Designing a minibinder against bis(5'-adenosyl)-triphosphatase

An arginine in a loop near the N terminus is the most distinctive residue of this site on eukaryotic bis(5'-adenosyl)-triphosphatase. It offers a partner a charged tip, a long aliphatic stem and a backbone that can form hydrogen bonds. The binder facing it is a helical protein of 66 residues. Every structure here, and every gain, loss or lack of change, is estimated by computation rather than measured.

Target sequence: MYHFGRNIISKSQVFYETLSSYCLVNLKPLVPGHVLIVSKNKTDRVMNLTVEETTDLWLTARKVAEKLEPYYKASAFTFAIQDGKDAGQTVPQVHIHVIPRTPRDIEPNDKVYKMLEDEERKARTLDEMSNEAEELRKLFD

Starting binder: SVDVEELDNFPDEIQELLLQVKEYRIEGKHPKKEAAAIARLRELFGKLGNKRAEEIIEFAKNQKPQ

A model of the two together, with the target as the first chain:
């Protein structure tokens, strides 16, 4: 099983993994392809990661974005970290939001940052998450 | 309280059953399957001599969607 703060995560929702990071489909994606790159380190703060863990986290996010771009027909990405409670972190484990963007998908653009803090986004089913994770796994090797 | 890292030390069947309890509880449509998974967890924890079975099962039942 995988851990995300105190949440236990099924491997059915994970689509890629490195030595120090794993990639999780989102229960409440802002747009198609909104995924999470999660550090396996249990710390809640970016500054408490090692250089190796920090490097792995961002290289993983970069690799995931490379695969998601053609799959979701994205033209840009928003990468976001909410580091600490006062920055809107709700799960106390370091993770990068990887958000594929298309023209006028979110207007005004700055609304994307407010939407990350919004707990009222519509959740999708566990089956929808597992199906997306299965499709995304095919993009890696 | 339950330390999530300690759950990794249990056999794979226990870990999978804990995830199933979470999933059945969140969906709310599988009361017989949830009860069967809990019963199996109690049996397996009993065989291990684990004294915290009910605490760990309750932790799984109170998991939130992610």
């Amino acid at each position: 099983m995988y851990h995300f703060g105190r949440n236990i995560i099924s491997k059915s929702q994970v689509f890629y993994e490195t030595l120090s990071s794993y990639c999780l489909v989102n229960l409440k994606p802002l747009v198609p392809g909104h995924v999470l790159i999660v550090s396996k380190n249990k710390t809640d703060r970016v500054m408490n990661l090692t250089v190796e863990e920090t490097t792995d986290l961002w290289l993983t996010a970069r690799k995931v974005a490379e695969k998601l771009e053609p799959y979701y027909k994205a033209s840009a990405f928003t990468f976001a970290i909410q580091d600490g409670k006062d920055a809107g972190q709700t799960v106390p484990q370091v993770h990068i939001h990887v958000i594929p963007r298309t023209p006028r998908d979110i207007e005004p653009n700055d609304k994307v940052y407010k939407m990350l803090e919004d707990e009222e986004r519509k959740a999708r089913t566990l089956d929808e998450m597992s199906n997306e994770a299965e499709e995304l796994r095919k993009l890696f090797d | 309280s339950v330390d999530v890292e300690e759950l990794d030390n249990f056999p794979d069947e226990i870990q999978e059953l804990l995830l199933q309890v979470k999933e059945y509880r969140i969906e709310g449509k599988h009361p017989k399957k949830e009860a069967a998974a809990i019963a199996r967890l109690r049996e397996l924890f009993g065989k291990l001599g684990n004294k915290r079975a009910e605490e760990i099962i309750e932790f799984a039942k109170n998991q939130k969607p992610q």

That arginine is target Arg6, and at the start it is met by binder Val2, Val4 and Phe59. The binder's second helix reaches target Met1, Ile8, Ile9, Ser10 and Leu126, while its C-terminal tail lies along target Asn7, Ile8 and Leu27. All mutations are in the binder, and each variant is compared with the working design, meaning the best one so far.

1. Phe59→Leu is predicted to be deleterious. In the binder's fourth helix, Phe59 rests against target Arg6, whereas leucine finds no stable partner. A flat aromatic ring suits the face of an arginine, and a shorter, branched side chain probably cannot cover it. Binder Glu5 gains a salt bridge to target Lys42 and binder Glu27 a hydrogen bond to the backbone of target Leu126, but these do not compensate, so the starting design stays.

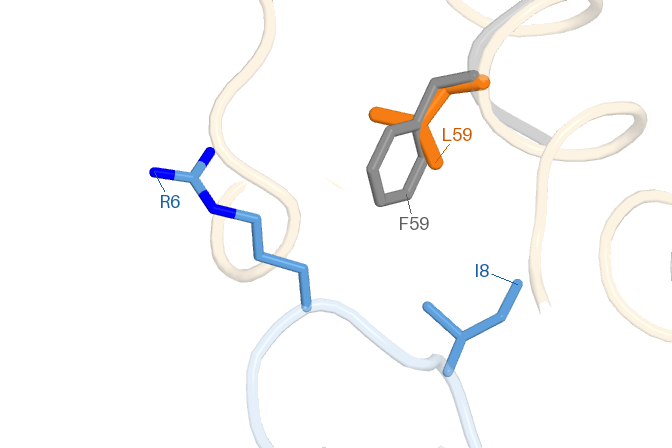
Phe59→Leu beside target Arg6 and Ile8, with the old side chain in gray, the new one in orange and target residues in blue. The close-ups each come from a single predicted structure, whose polar contacts are dashed; a bond that most other predictions lack is treated as absent in the text.

2. With Val4→His/Gln15→Trp/Leu18→Ser, predicted affinity decreases sharply. The binder can no longer be placed reliably, so only the old contacts offer clues. Val4 sat against target His3 and Arg6, Gln15 lay on target Met1 and hydrogen bonded to its backbone, and Leu18 grazed target Ile8. Making nonpolar positions polar and forcing a bulky ring into a hydrogen-bonding position could each do harm, and their effects cannot be separated.

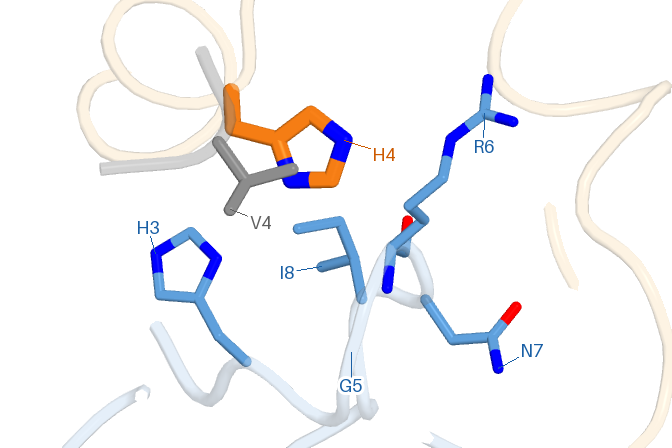
Val4→His, shown with target His3, Gly5, Arg6, Asn7 and Ile8.

3. Glu5→Ala/Phe59→Leu/Pro65→Tyr is less likely to bind, by the model. Ala5 gives up the contact with target Lys42, and Leu59 again leaves target Arg6, which also loses its hydrogen bond to the backbone of binder Val2. Tyr65 stays against target Leu27 and bonds to target Asn7 through its own backbone. Phe59→Leu was unfavorable alone and may account for the result, which leaves the other two mutations unjudged.

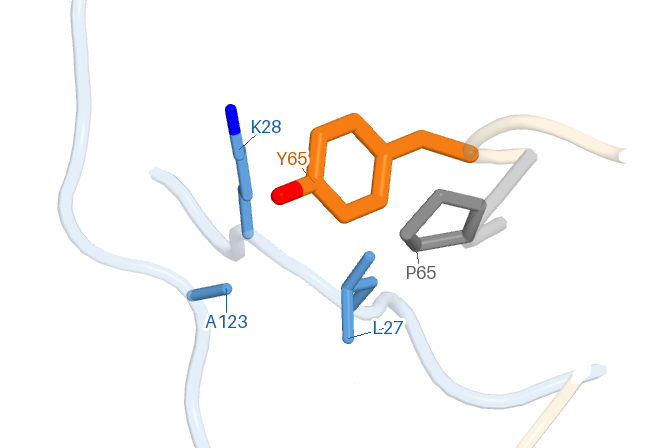
Pro65→Tyr near target Leu27, Lys28 and Ala123.

4. Val4→Gln/Glu23→Pro/Gln63→Gly is predicted to be strongly deleterious. No dependable bound arrangement emerges. Previously Val4 touched target His3 and Arg6, Glu23 leaned on target Leu126, and Gln63 hydrogen bonded to the backbone of target Arg6 and Ile8. Glycine has no side chain to make those bonds, and proline is likely to distort the second helix, but no single mutation can be blamed.

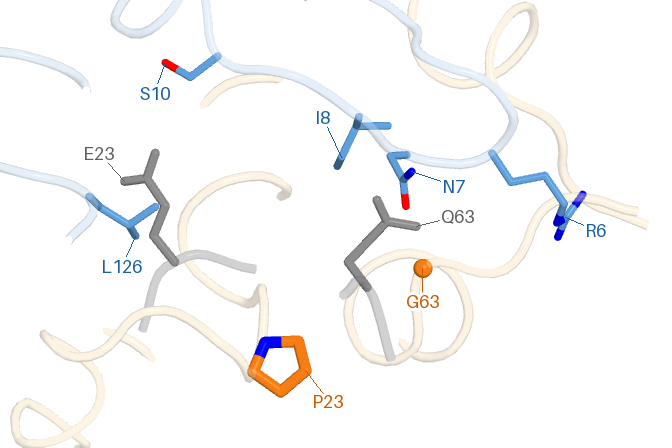
Gln63→Gly and Glu23→Pro, with the variant laid onto the earlier design's pose, near target Arg6, Asn7, Ile8, Ser10 and Leu126.

5. Gln66→Val increases predicted affinity and gives a new working design. Glutamine at the binder's C terminus touched only target Asn7. Valine keeps that contact, adds target Phe4 and forms a main-chain hydrogen bond with the backbone of target Leu27. A compact nonpolar side chain plausibly suits the phenylalanine ring better than a flexible amide does. Farther away, binder Glu27 gains a hydrogen bond to the backbone of target Leu126.

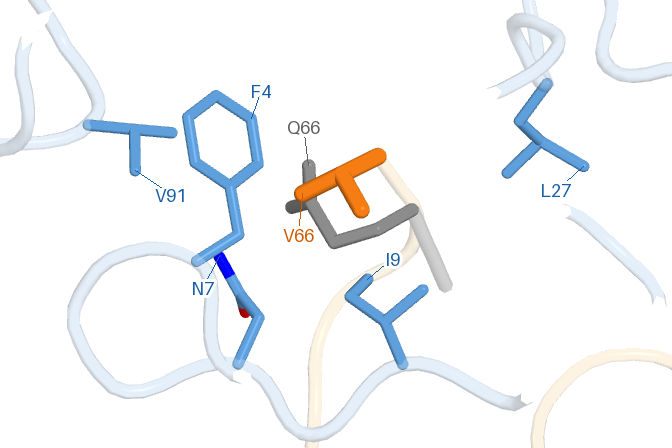
Gln66→Val among target Phe4, Asn7, Ile9, Leu27 and Val91.

6. Phe59→Ile makes the modelled interface deteriorate and is not kept. Like leucine, isoleucine fails to maintain contact with target Arg6. Binder Val2 also loses its backbone hydrogen bond to that arginine, and binder Val4 comes away from target His3. Hydrophobicity alone seems insufficient at position 59, where the reach and shape of the ring probably matter.

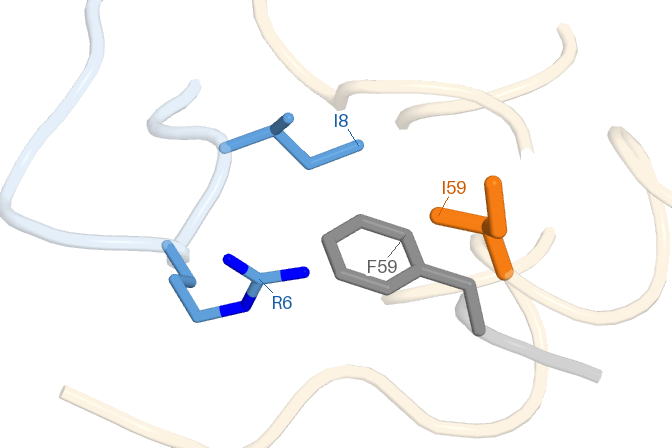
Phe59→Ile next to target Arg6 and Ile8.

7. Gln63→Ile/Lys64→Arg/Pro65→Asp is much less likely to bind, by the model. Ile63 lies against target Asn7 and Ile8 but cannot make glutamine's hydrogen bonds to the target backbone. Arg64 bonds to target Asn7 through its main chain, and Asp65 remains on target Leu27. The missing amide at position 63 is the most apparent cause, although the other mutations may contribute.

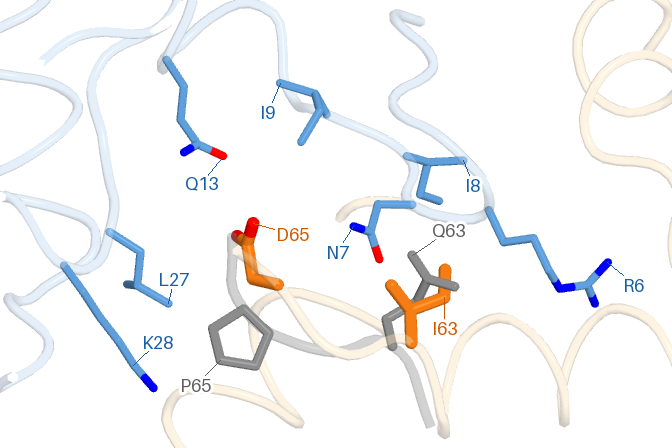
Gln63→Ile and Pro65→Asp, with target residues including Arg6, Asn7, Ile8, Leu27 and Lys28.

8. Leu19→Tyr causes a large decrease in predicted affinity. From the second helix, Leu19 nestles among target Met1, Ile8, Ile9 and Ser10. Tyrosine keeps all of these and adds hydrogen bonds to the backbone of target Tyr2 and Ile9, while binder Glu27 loses its bond to target Leu126. The contacts do not explain so large a drop. The ring may be too bulky to let the helix settle, and leucine stays.

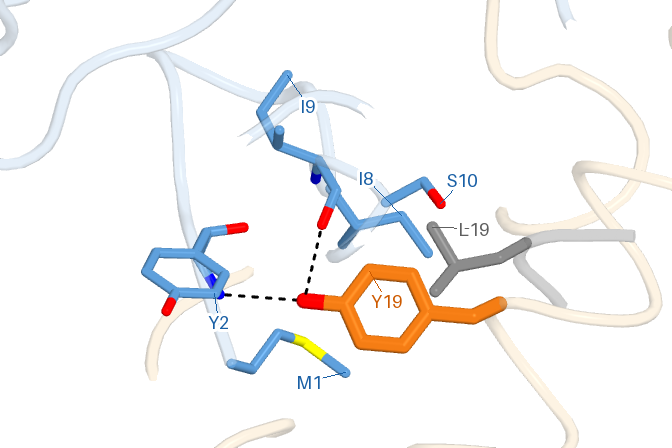
Leu19→Tyr surrounded by target Met1, Tyr2, Ile8, Ile9 and Ser10.

9. Glu23→His is predicted to be beneficial and joins Val66 in the working design. Both side chains reach from the second helix to target Leu126, and nearby binder Glu27 shifts its packing from that leucine to target Thr125. A largely neutral ring may be a better neighbor for leucine than a carboxylate, which is costly to shield from water. The contacts change little, so this explanation is tentative.

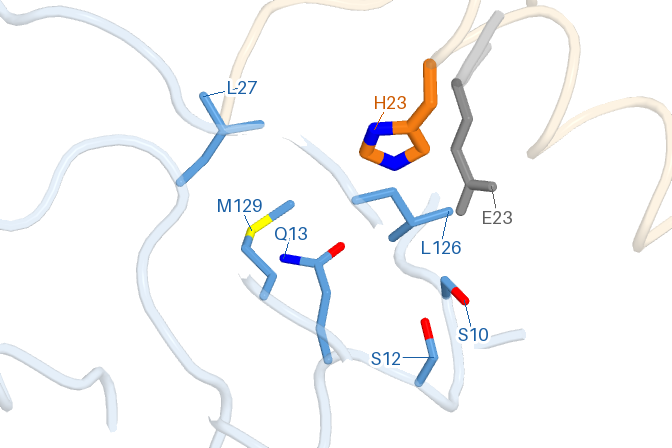
Glu23→His with target Ser10, Ser12, Gln13, Leu27, Leu126 and Met129.

10. Phe59→Leu, now in the design carrying His23 and Val66, lowers predicted affinity. Leucine only brushes target Arg6. Around target His3, binder Asp8 gains contact, but binder Val4 loses its backbone hydrogen bond and Glu5 its packing. The preference for phenylalanine thus persists after changes elsewhere in the binder.

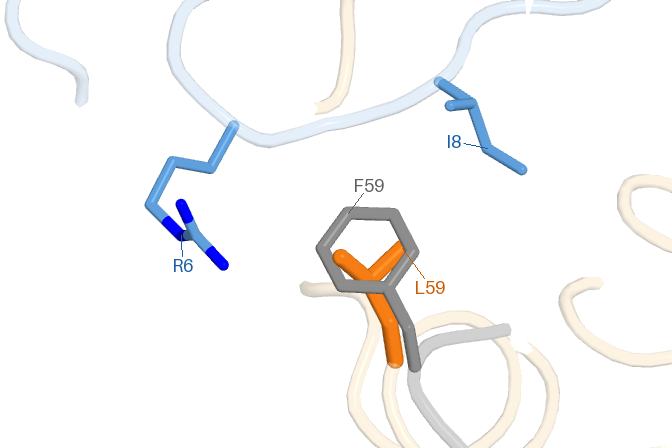
Phe59→Leu alongside target Arg6 and Ile8.

11. Pro65→Val is predicted to be neutral, so proline stays. In the tail, proline touches target Leu27 and Lys28, and valine retains only Leu27. This suggests that neither the rigid proline ring nor its contact with the lysine is essential.

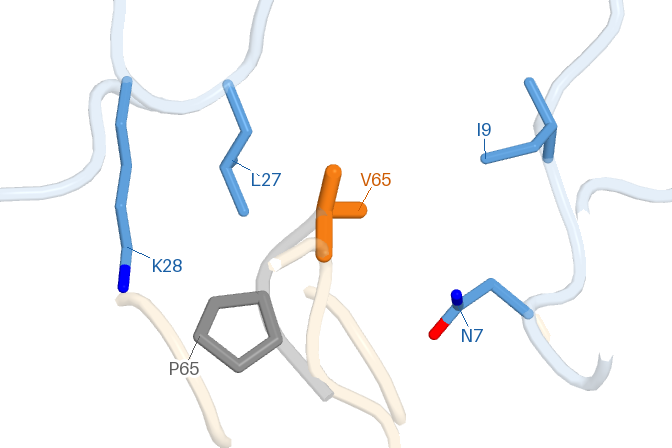
Pro65→Val near target Asn7, Ile9, Leu27 and Lys28.

12. With Ser1→Glu/Glu5→Asp/Lys22→Arg, the modelled interface deteriorates severely. Glu1 forms a salt bridge with target Arg6, which serine hardly reached, and Asp5 exchanges packing against target His3 and Lys42 for a salt bridge with that lysine. Arg22 preserves the hydrogen bond to the backbone of target Ile8 and also rests against that residue. These contacts leave the loss unexplained, although exposed salt bridges often contribute little because water already solvates both charges well.

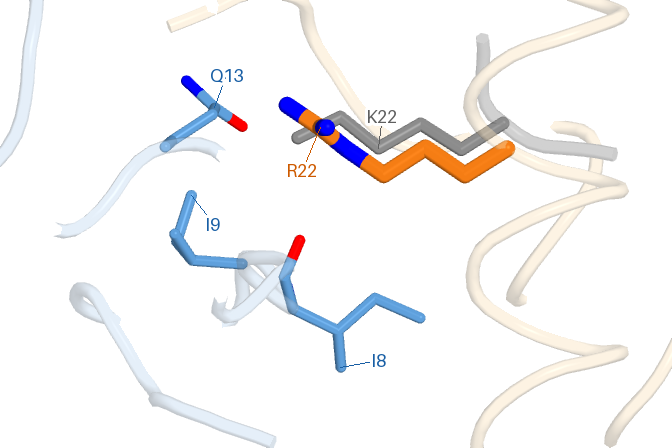
Lys22→Arg facing target Ile8, Ile9 and Gln13.

13. Val66→Ile leaves predicted affinity about the same. In the current working design, valine's only steady partner is target Asn7, and the longer isoleucine reaches target Phe4 as well. The extra carbon brings no clear benefit. Either β-branched side chain seems adequate, and valine is retained.

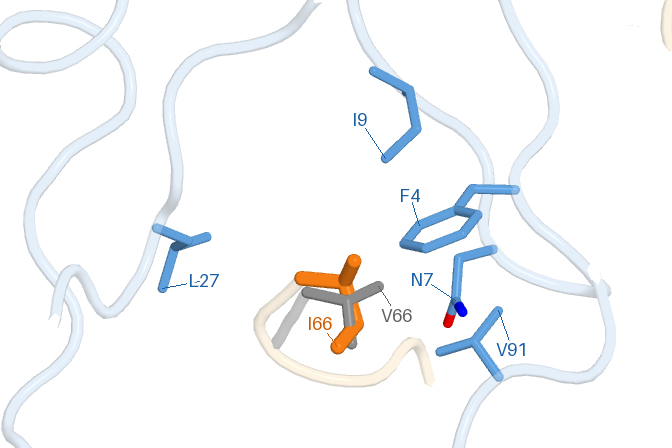
Val66→Ile among target Phe4, Asn7, Ile9, Leu27 and Val91.

14. Gln63→Pro is predicted to be deleterious. Glutamine's hydrogen bonds to the backbone of target Arg6 and Ile8 disappear, along with its packing against target Asn7 and Ile8. New contacts from binder Phe59 to target Ile8 and from binder Val66 to target Val91 do not make up the difference. This single mutation supports the suspicion from variants 4 and 7 that the amide matters, though proline may also reshape the tail.

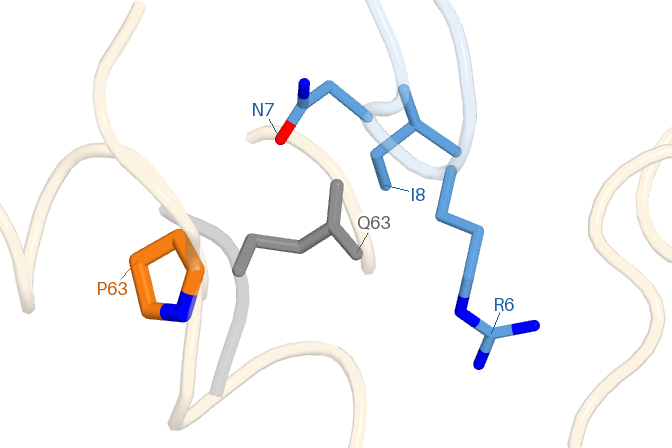
Gln63→Pro beside target Arg6, Asn7 and Ile8.

15. Glu5→Tyr/Glu27→Ile/Val66→Leu is less likely to bind, by the model. Tyr5 keeps target His3 and Lys42 as neighbors, and Leu66 adds target Phe4 and Val91. Ile27, however, cannot hydrogen bond to the backbone of target Leu126 and only skims target Thr125. Losing the glutamate there is a plausible cause, but it is not tested alone.

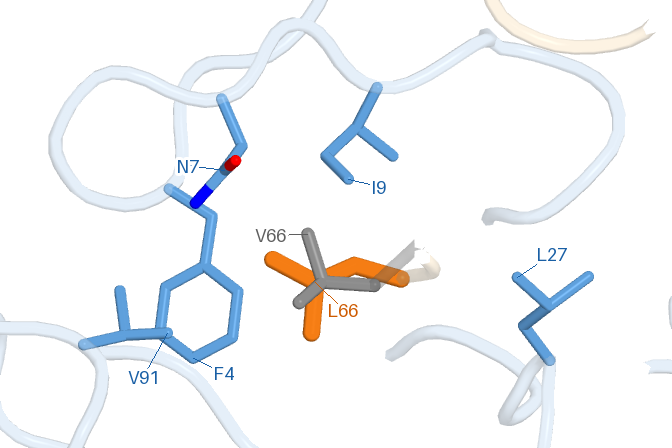
Val66→Leu with target Phe4, Asn7, Ile9, Leu27 and Val91.

16. Asn9→Asp/Lys64→Asn/Pro65→Glu improves the modelled interface, and all three mutations enter the working design. Lys64 had only a glancing contact with target Asn7, whereas the backbone of Asn64 hydrogen bonds to target Lys28. Glu65 trades proline's contacts with target Leu27 and Lys28 for hydrogen bonds to target Asn7 and Thr90 and packing against target Val91. Binder Val66 also gains target Ile9. Position 9, in the binder's first helix, has no lasting target contact before or after, so the rearranged tail is the likelier source of the gain, though no one mutation can be credited.

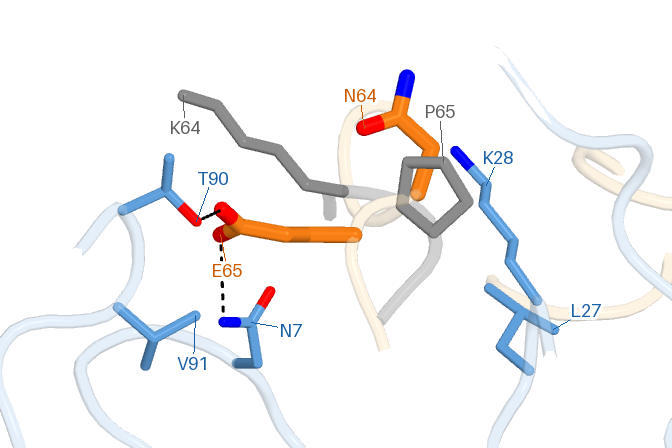
Pro65→Glu and Lys64→Asn near target Asn7, Leu27, Lys28, Thr90 and Val91.

17. Leu18→Glu decreases predicted affinity greatly. Leucine made only marginal contact with target Ile8, yet with glutamate the model cannot settle on a binding mode. Leu18 may support the binder's own helical packing, or sit where a polar group is poorly tolerated. Either reading fits variant 2, which placed serine here alongside other mutations.

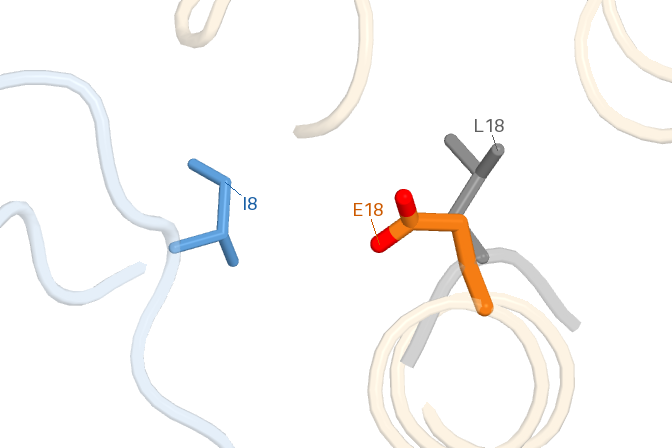
Leu18→Glu next to target Ile8.

18. Phe59→Asp is predicted to be deleterious. Aspartate replaces the ring's contact with target Arg6 by a salt bridge. In the tail, binder Val66 gains contacts with target Gln13 and Leu24, while binder Glu65 loses its hydrogen bond to target Thr90. Taken with the leucine and isoleucine variants, this suggests that an aromatic face serves this arginine better than either an opposite charge or an aliphatic group.

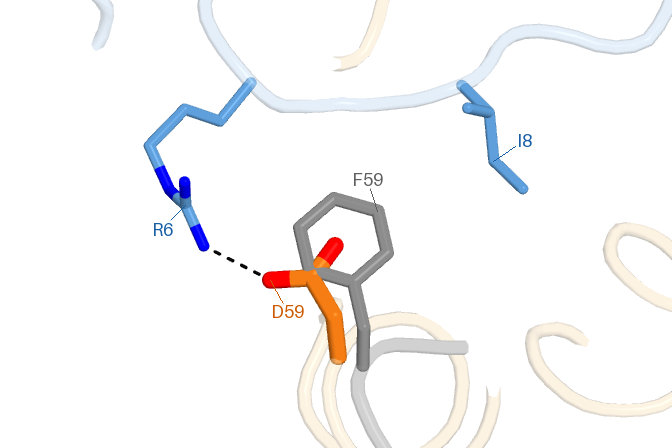
Phe59→Asp beside target Arg6 and Ile8.

19. Glu5→Asn has essentially no effect on predicted affinity and is not adopted. Glutamate in the first helix lies against target His3, and asparagine hydrogen bonds to it instead. The two ways of meeting the histidine appear roughly equivalent.

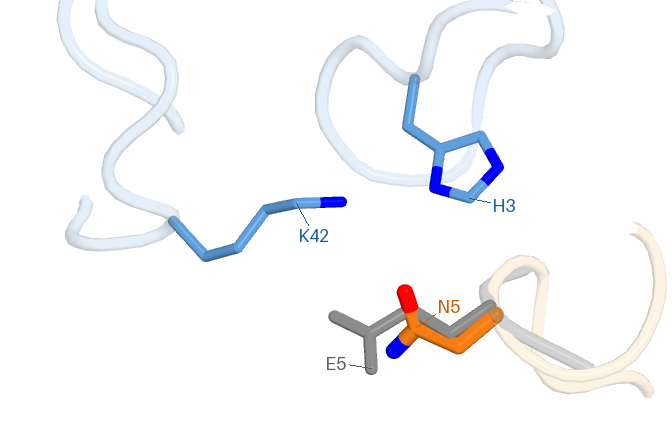
Glu5→Asn with target His3 and Lys42.

The best design overall is variant 16, which carries Asn9→Asp/Glu23→His/Lys64→Asn/Pro65→Glu/Gln66→Val relative to the start. By the model it is far more likely to bind than the starting binder, and its interface is predicted with confidence.

Final binder: SVDVEELDDFPDEIQELLLQVKHYRIEGKHPKKEAAAIARLRELFGKLGNKRAEEIIEFAKNQNEV

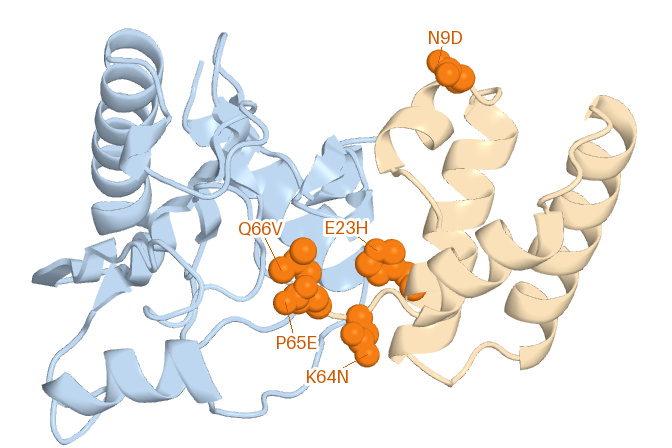
The whole final complex, with the target in pale blue, the binder in pale orange and the side chains that differ from the start as orange spheres.

The predictions favor a binder that grips the target's N-terminal segment through close packing and hydrogen bonds to its backbone. That means phenylalanine at binder position 59 against target Arg6, glutamine at 63 to bond with the backbone of target Arg6 and Ile8, and leucine at 19 among target Met1, Ile8, Ile9 and Ser10. Binder Leu18 is also favored, despite its slight contact. Binder Val4, Gln15, Lys22 and Glu27 all form hydrogen bonds in the final model and are reasonable to keep, though each was changed only in combination.

Around that core, the predictions favor histidine at binder position 23 against target Leu126, and valine or isoleucine at 66 near target Phe4 and Asn7. They also favor Asn64 and Glu65, introduced together with Asp9, which bring the tail to target Lys28, Thr90 and Val91. Binder position 5 accepts glutamate or asparagine. They argue against aliphatic or acidic replacements at 59, losing the amide at 63, tyrosine at 19 and a negative charge at 18. An added salt bridge or hydrogen bond is not enough reason to keep a mutation here, since several variants gain one and still lose predicted affinity.